Side-chain choices in a minibinder against a phage connector protein

The target is a phage gp6-like head-tail connector protein from Bacillaceae, and the sequence used here may be one domain of it.

Target sequence: MHISHSGEDDNLKRLLSFSLAFVKDKCGDFNISGETNLDIRAKELVFERTRYAYNDAVEYFDDNFLSDIVGLSLDILFIQEVETDEGI

The binder is a 94-residue minibinder with this starting sequence: HNVEVLVKLVSASRDSRGRRRLLYRARATVDGERFYFRSAKVGDTLLAQALDEDGNPRPESVAMADTNILDLPDRDLLFRFTVDGETLTIRLIQ

In silico complex, binder last:
Amino acid sequence: MHISHSGEDDNLKRLLSFSLAFVKDKCGDFNISGETNLDIRAKELVFERTRYAYNDAVEYFDDNFLSDIVGLSLDILFIQEVETDEGI
Amino acid sequence: HNVEVLVKLVSASRDSRGRRRLLYRARATVDGERFYFRSAKVGDTLLAQALDEDGNPRPESVAMADTNILDLPDRDLLFRFTVDGETLTIRLIQ
């Protein structure tokens, strides 16, 4: 019986694409290969979400990473759109 | 004690997909303790975070809502902050 290994690879690629879209949607644009603190935090969220989805547990991801998602999103949005108050 | 805080709209824009982004921020002092508040609405998602004086998230002060019901206007908002011991409660006031 031939079970296609490309089928599981294709499923992982699909889940990764969904997670990439999720993080970009909630947190904004980032460079997946980037080395900034923000890029690294975003990449880690993409991989962790993919791992949760692979284990049929994606509904738990938001709660388990809530502070990370919200903090990253607000950091990116406020850096890109707003000067921070001086002295913060 | 509680205090009403005007949360300032600091940005109204659109993301690359055309969705509205509304960014809000405030500083407040309640019972001698300084708080920073940040919030954003992007499309149907509301993000909110209250930070202590050192910039760390306060317990129960972080929210991400995927509801389409919370329709925030693109103007300054009034919030009520309530401190009861170690608990901080934040409520939107019209």

The site on the target is mostly helical. One part runs from K24 through D25, K26 and C27 into a loop. The other presents hydrophobic L66, I69, V70, L74, L77 and F78 among polar S67, S73, D75 and E81. The binder faces both mainly with its strands.

All structures and binding effects described here are computed predictions, and none has been measured. Each variant is made from the best design so far and compared with it.

Q: Binder L23, on strand 2, rests against target L77, F78 and E81. Is the L23H variant predicted to bind less or more avidly than the starting design?

A: About equally avidly, so L23 stays. Histidine keeps only the contact with target L77. Elsewhere, hydrogen bonds form to target D29 and the C27 backbone, while one to the D25 backbone and some packing on L74 and F78 disappear. These gains and losses may cancel.

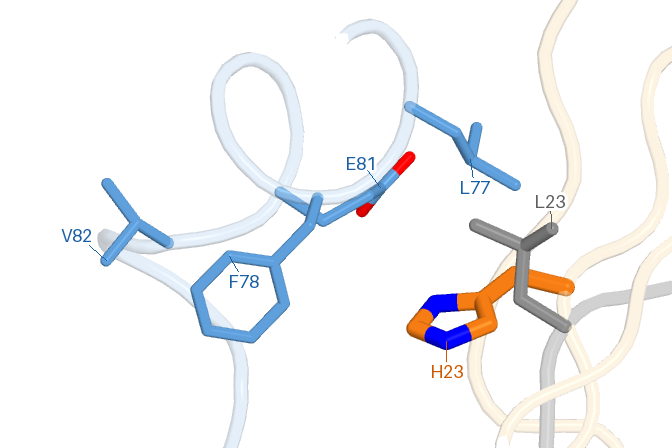
L23H is shown with the old side chain in gray, the new one in orange and target L77, F78, E81 and V82 in blue. The close-ups each come from a single predicted structure, whose polar contacts are dashed; only those that persist from model to model count as bonds in the text.

Q: Binder S39, on strand 3, only grazes target L74 and F78. Would S39V be worth keeping for binding purposes?

A: Not especially; predicted binding barely changes, and S39 stays. Valine just brushes target F78, and binder M64 loses contact with target D62. Neither side chain at position 39 seems to engage the target enough to matter.

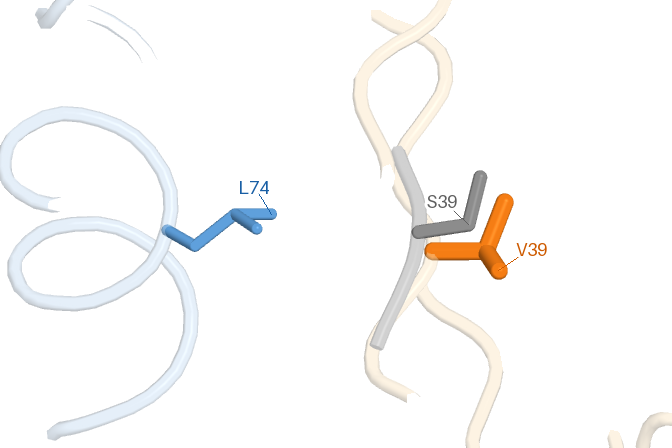
S39V is shown with target L74.

Q: Binder Y36, on strand 3, lies against target I88. Is Y36I a help, a hindrance, or neither for binding?

A: Neither, really, according to the prediction, and Y36 is retained. Isoleucine makes no lasting target contact, and binder Q49 comes away from target L74. The contact with I88, the target's last residue, appears to be worth little.

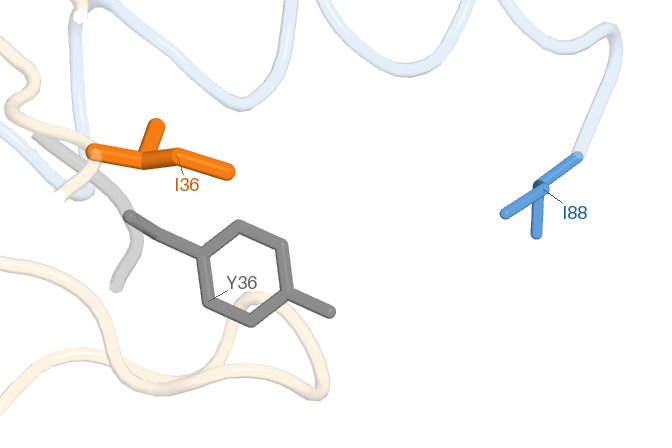
Y36I is shown with target I88.

Q: Binder L47, on strand 4, sits against target V70 and L74. Could L47F weaken the interaction?

A: Unlikely; it is predicted to strengthen it, and L47F is carried forward. Phenylalanine keeps both contacts and also reaches target K26 and S73. Binder K8 meets target I88, while binder Q49 leaves target L74. The larger ring probably fills the space between the two parts of the site more completely.

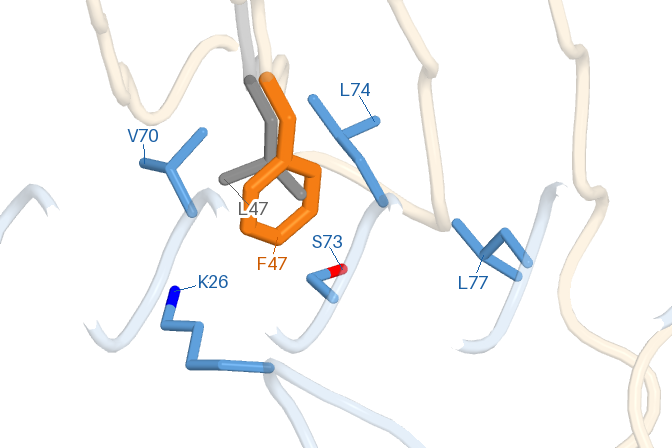
L47F is shown with target K26, V70, S73, L74 and L77.

Q: In the best design so far, binder R25, on strand 2, lightly touches target F78, D85 and I88. Does R25A weaken or strengthen the association?

A: It weakens the predicted association greatly and is set aside. The variant cannot be placed on the target with confidence. Arginine's light contacts do not explain so large an effect.

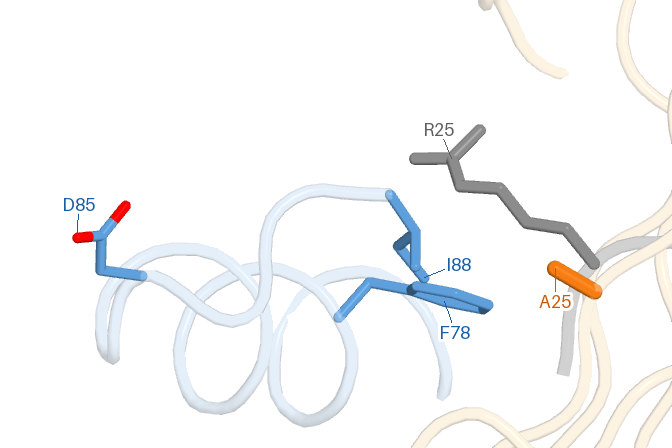
R25A is shown with target F78, D85 and I88.

Q: Binder D66, on strand 5, forms a salt bridge with target K26. Is the D66F variant expected to bind less or more avidly than the best design so far?

A: Less avidly, so D66 stays. Phenylalanine finds no steady partner. New packing appears elsewhere on target S67, V70 and L74, but the I88 contact and hydrogen bonds to S67 and the D25 backbone are lost. Removing the charge partner of target K26 is the likely main cost.

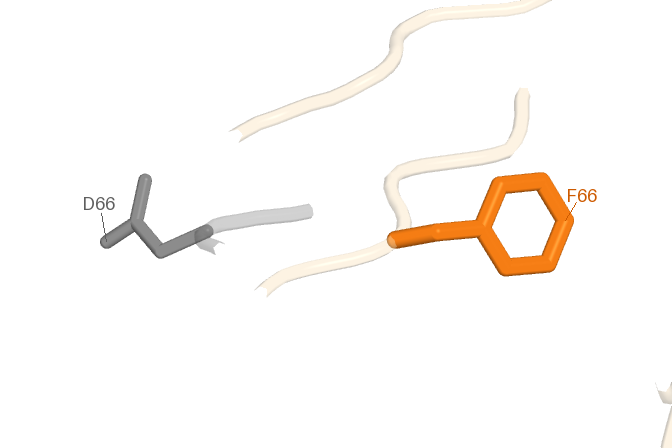
D66F is shown with the old binder laid onto the new pose and no target residue near enough to draw.

Q: Binder A48, on strand 4, makes only glancing contact with target V70 and L74. If A48K were adopted, would it be worth keeping?

A: No, predicted binding declines sharply, and A48 stays. No reliable bound arrangement emerges. A long, charged lysine may be hard to accommodate beside this hydrophobic patch.

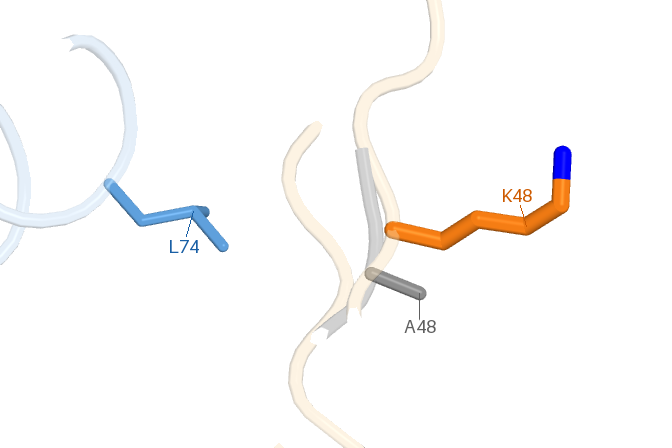
The A48K variant is laid onto the earlier design's pose, with target L74 drawn.

Q: Binder V42, on strand 3, just brushes target L77. What is the verdict on V42R: a help, a hindrance, or neither?

A: A help to predicted binding, and V42R joins L47F in the best design so far. Arginine hydrogen-bonds to the backbone of target K26, C27 and S73 and to the S73 side chain, and lies against K26, C27 and L77. Binder R19 loses its hydrogen bond to the target D25 backbone. Arginine's reach and hydrogen-bond donors probably let it tie both parts of the site together, which valine cannot do.

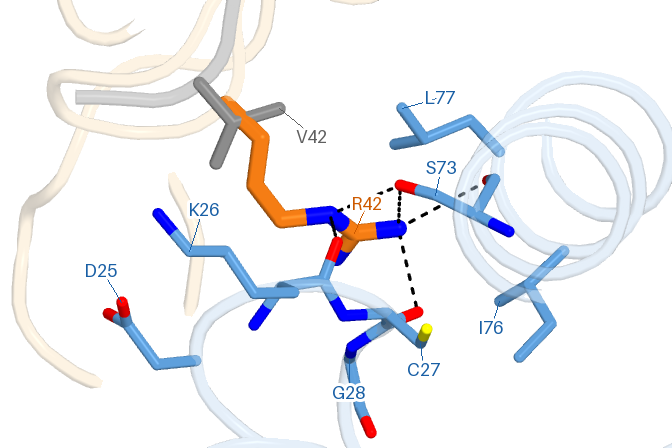
V42R is shown with target residues including K26, C27, S73 and L77.

Q: Binder R25, on strand 2, now rests against target F78. Could R25M weaken the interaction?

A: Yes, it is predicted to weaken it, so R25 stays. Methionine also lies against target F78, so that contact alone does not explain the difference. Arginine's positive charge may suit the target's nearby acidic tail, which includes E83, D85 and E86.

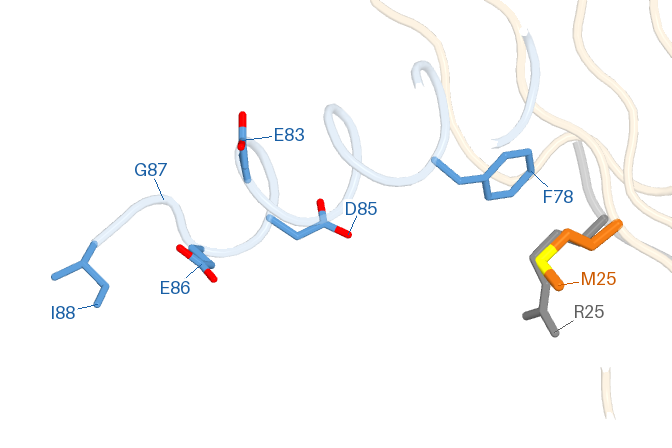
R25M is shown with target F78, E83, D85, E86, G87 and I88.

Q: Binder A40, on strand 3, grazes target L74 and L77. Does A40R weaken or strengthen the association?

A: It weakens the modelled association severely, and A40 is kept. The variant has no dependable placement on the target. There is probably too little room for arginine here, and the leucines offer nothing to satisfy its charge.

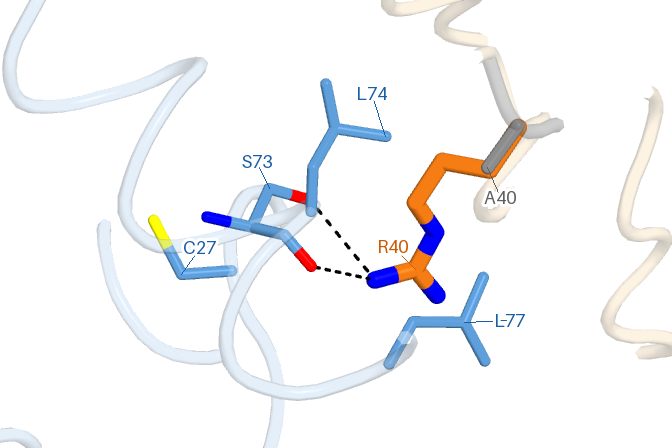
A40R is shown with target C27, S73, L74 and L77.

Q: Binder T45, on strand 4, hydrogen-bonds to target K26. Is the T45E variant predicted to bind less or more avidly?

A: Far less avidly, so T45 stays. Although glutamate could in principle pair with lysine, no convincing complex forms in the prediction. The longer, charged side chain may not fit where threonine does.

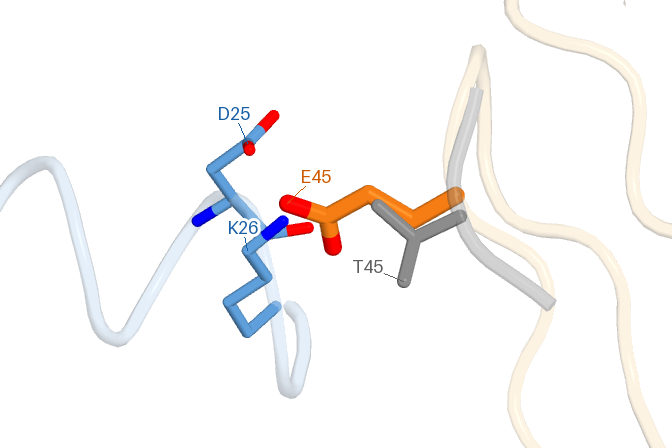
The T45E variant is laid onto the earlier design's pose, with target D25 and K26 drawn.

Q: T45D replaces the same binder threonine, the hydrogen-bond partner of target K26, with aspartate. Would it be worth keeping?

A: No, computed binding declines steeply, and T45 again stays. The bound arrangement is uncertain here too. Since both acids fare badly, length alone is an unlikely cause. A negative charge may be repelled by target D25 or be costly to bury.

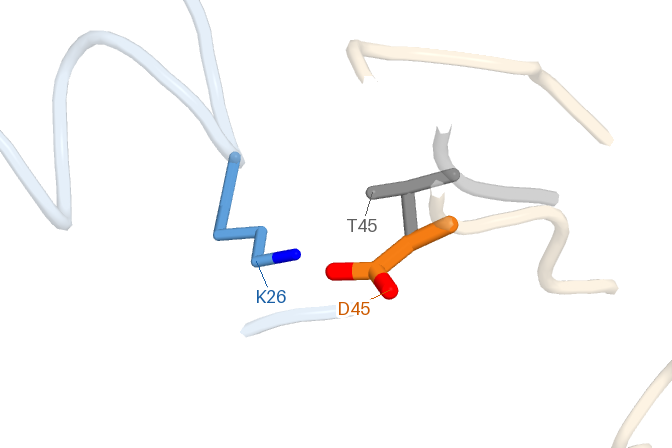
The T45D variant is laid onto the earlier design's pose, with target K26 drawn.

Q: Binder S11, on strand 1, touches target E81 and hydrogen-bonds to it. Is S11L a help, a hindrance, or neither?

A: A large hindrance to predicted binding, and it is not adopted. The binder no longer settles into a clear position. Leucine cannot make serine's side-chain hydrogen bond, and its bulk may crowd the glutamate.

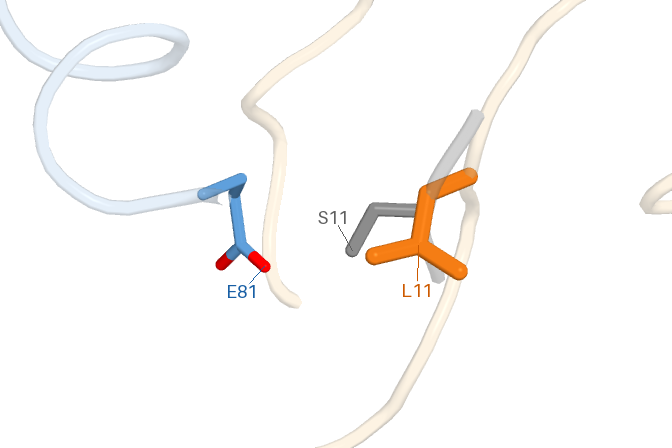
The S11L variant is laid onto the earlier design's pose, with target E81 drawn.

Q: Binder V62, on strand 5, nestles against target L66, S67 and V70. Could V62W weaken the interaction?

A: Yes, it is expected to weaken it greatly, so V62 stays. Tryptophan keeps only a faint contact with target V70. The ring seems too large for a spot that valine fits closely.

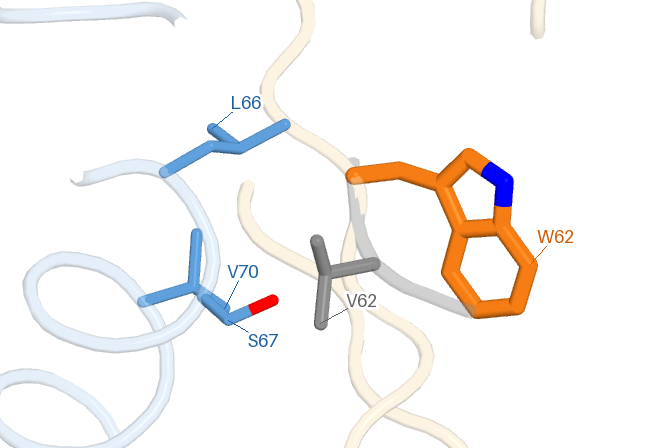
V62W is shown with target L66, S67 and V70.

Q: Binder R25, on strand 2, still lies against target F78. Does R25D weaken or strengthen the association?

A: It weakens the predicted association, and R25 is retained. Aspartate holds no steady contact with the target. Alanine, methionine and aspartate all remove a positive charge near the target's acidic tail, which may be their shared problem, though charge does not explain why the drop with alanine is so large.

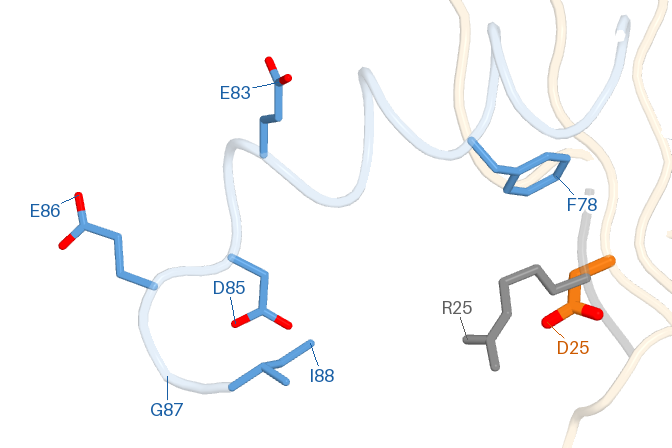
R25D is shown with target F78, E83, D85, E86, G87 and I88.

Q: Binder R19, on strand 2, forms a salt bridge with target D25. Is the R19K variant predicted to bind less or more avidly?

A: Far less avidly, so R19 stays. The charge is preserved, yet no trustworthy bound structure results. The pairing may depend on arginine's longer reach and its flat guanidinium group, which can meet both oxygens of a carboxylate.

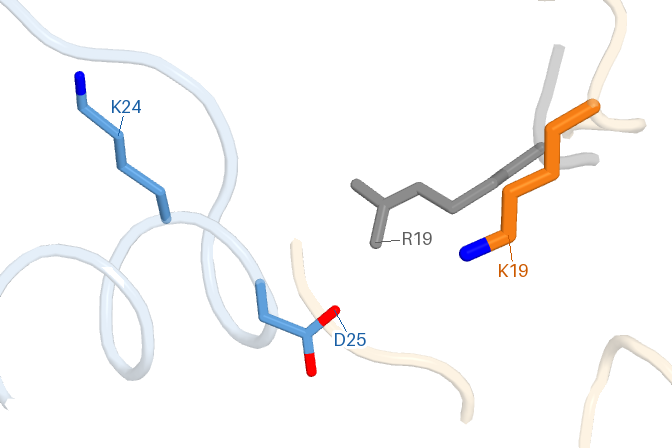
The R19K variant is laid onto the earlier design's pose, with target K24 and D25 drawn.

Q: Binder R21, on strand 2, forms a salt bridge with target E81 in the starting design, but in the best design so far it only leans on target L77. Would R21V be worth keeping?

A: Yes, predicted binding improves, and R21V is carried forward. Valine keeps the contact with target L77. Binder S16 gains a hydrogen bond to target D29, and binder R19 regains its bond to the target D25 backbone. A compact hydrophobic residue that suits a strand may cover the leucine while letting nearby residues settle better.

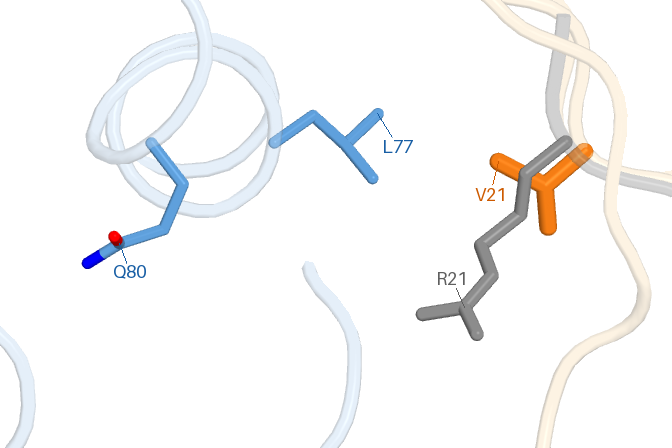
R21V is shown with target L77 and Q80.

The best design overall carries R21V, V42R and L47F. It ranks far above the starting design in predicted binding, and its interface is modelled with confidence.

Final sequence: HNVEVLVKLVSASRDSRGRRVLLYRARATVDGERFYFRSAKRGDTLFAQALDEDGNPRPESVAMADTNILDLPDRDLLFRFTVDGETLTIRLIQ

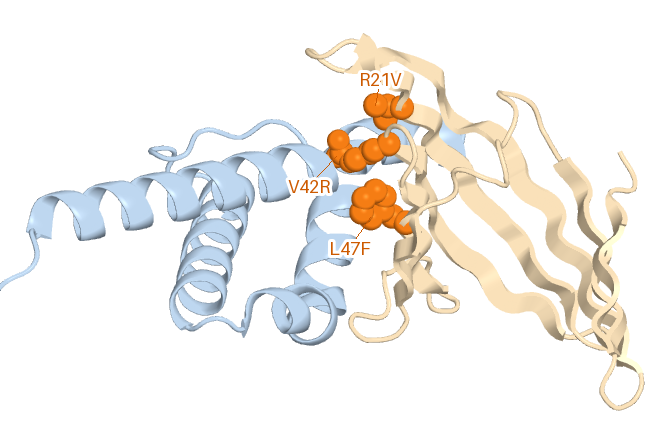
The whole final complex is shown with the target in pale blue, the binder in pale orange and the side chains that differ from the start as orange spheres.

Taken together, the predictions favor a binder that covers the target's hydrophobic helical face with side chains of the right size. On the binder, that means an aromatic F47 against target V70 and L74, a compact V62 against target L66 and V70, and a small hydrophobic V21 against target L77. Binder L23 adds to this cover but tolerates histidine, and the mutations tried at binder positions 36 and 39 matter little. Binder R38 lies on target L74 and F78 and pairs with D75, though no variant tests it.

Around target D25 to C27, the predictions favor specific polar partners: binder R19 for the aspartate, a neutral T45 and an acidic D66 for the lysine, and a long R42 that hydrogen-bonds to the backbone there and across to target S73. Toward the target's tail, they favor a small polar binder S11 near target E81 and a positive binder R25 beside target F78.

On the binder, the predictions argue against long charged residues in place of A40 or A48, added bulk at 11 or 62, acids at 45, lysine at 19, and removing the charge of R25 or D66. Larger side chains appear to pay only where there is room and something suitable to reach, as at 42 and 47.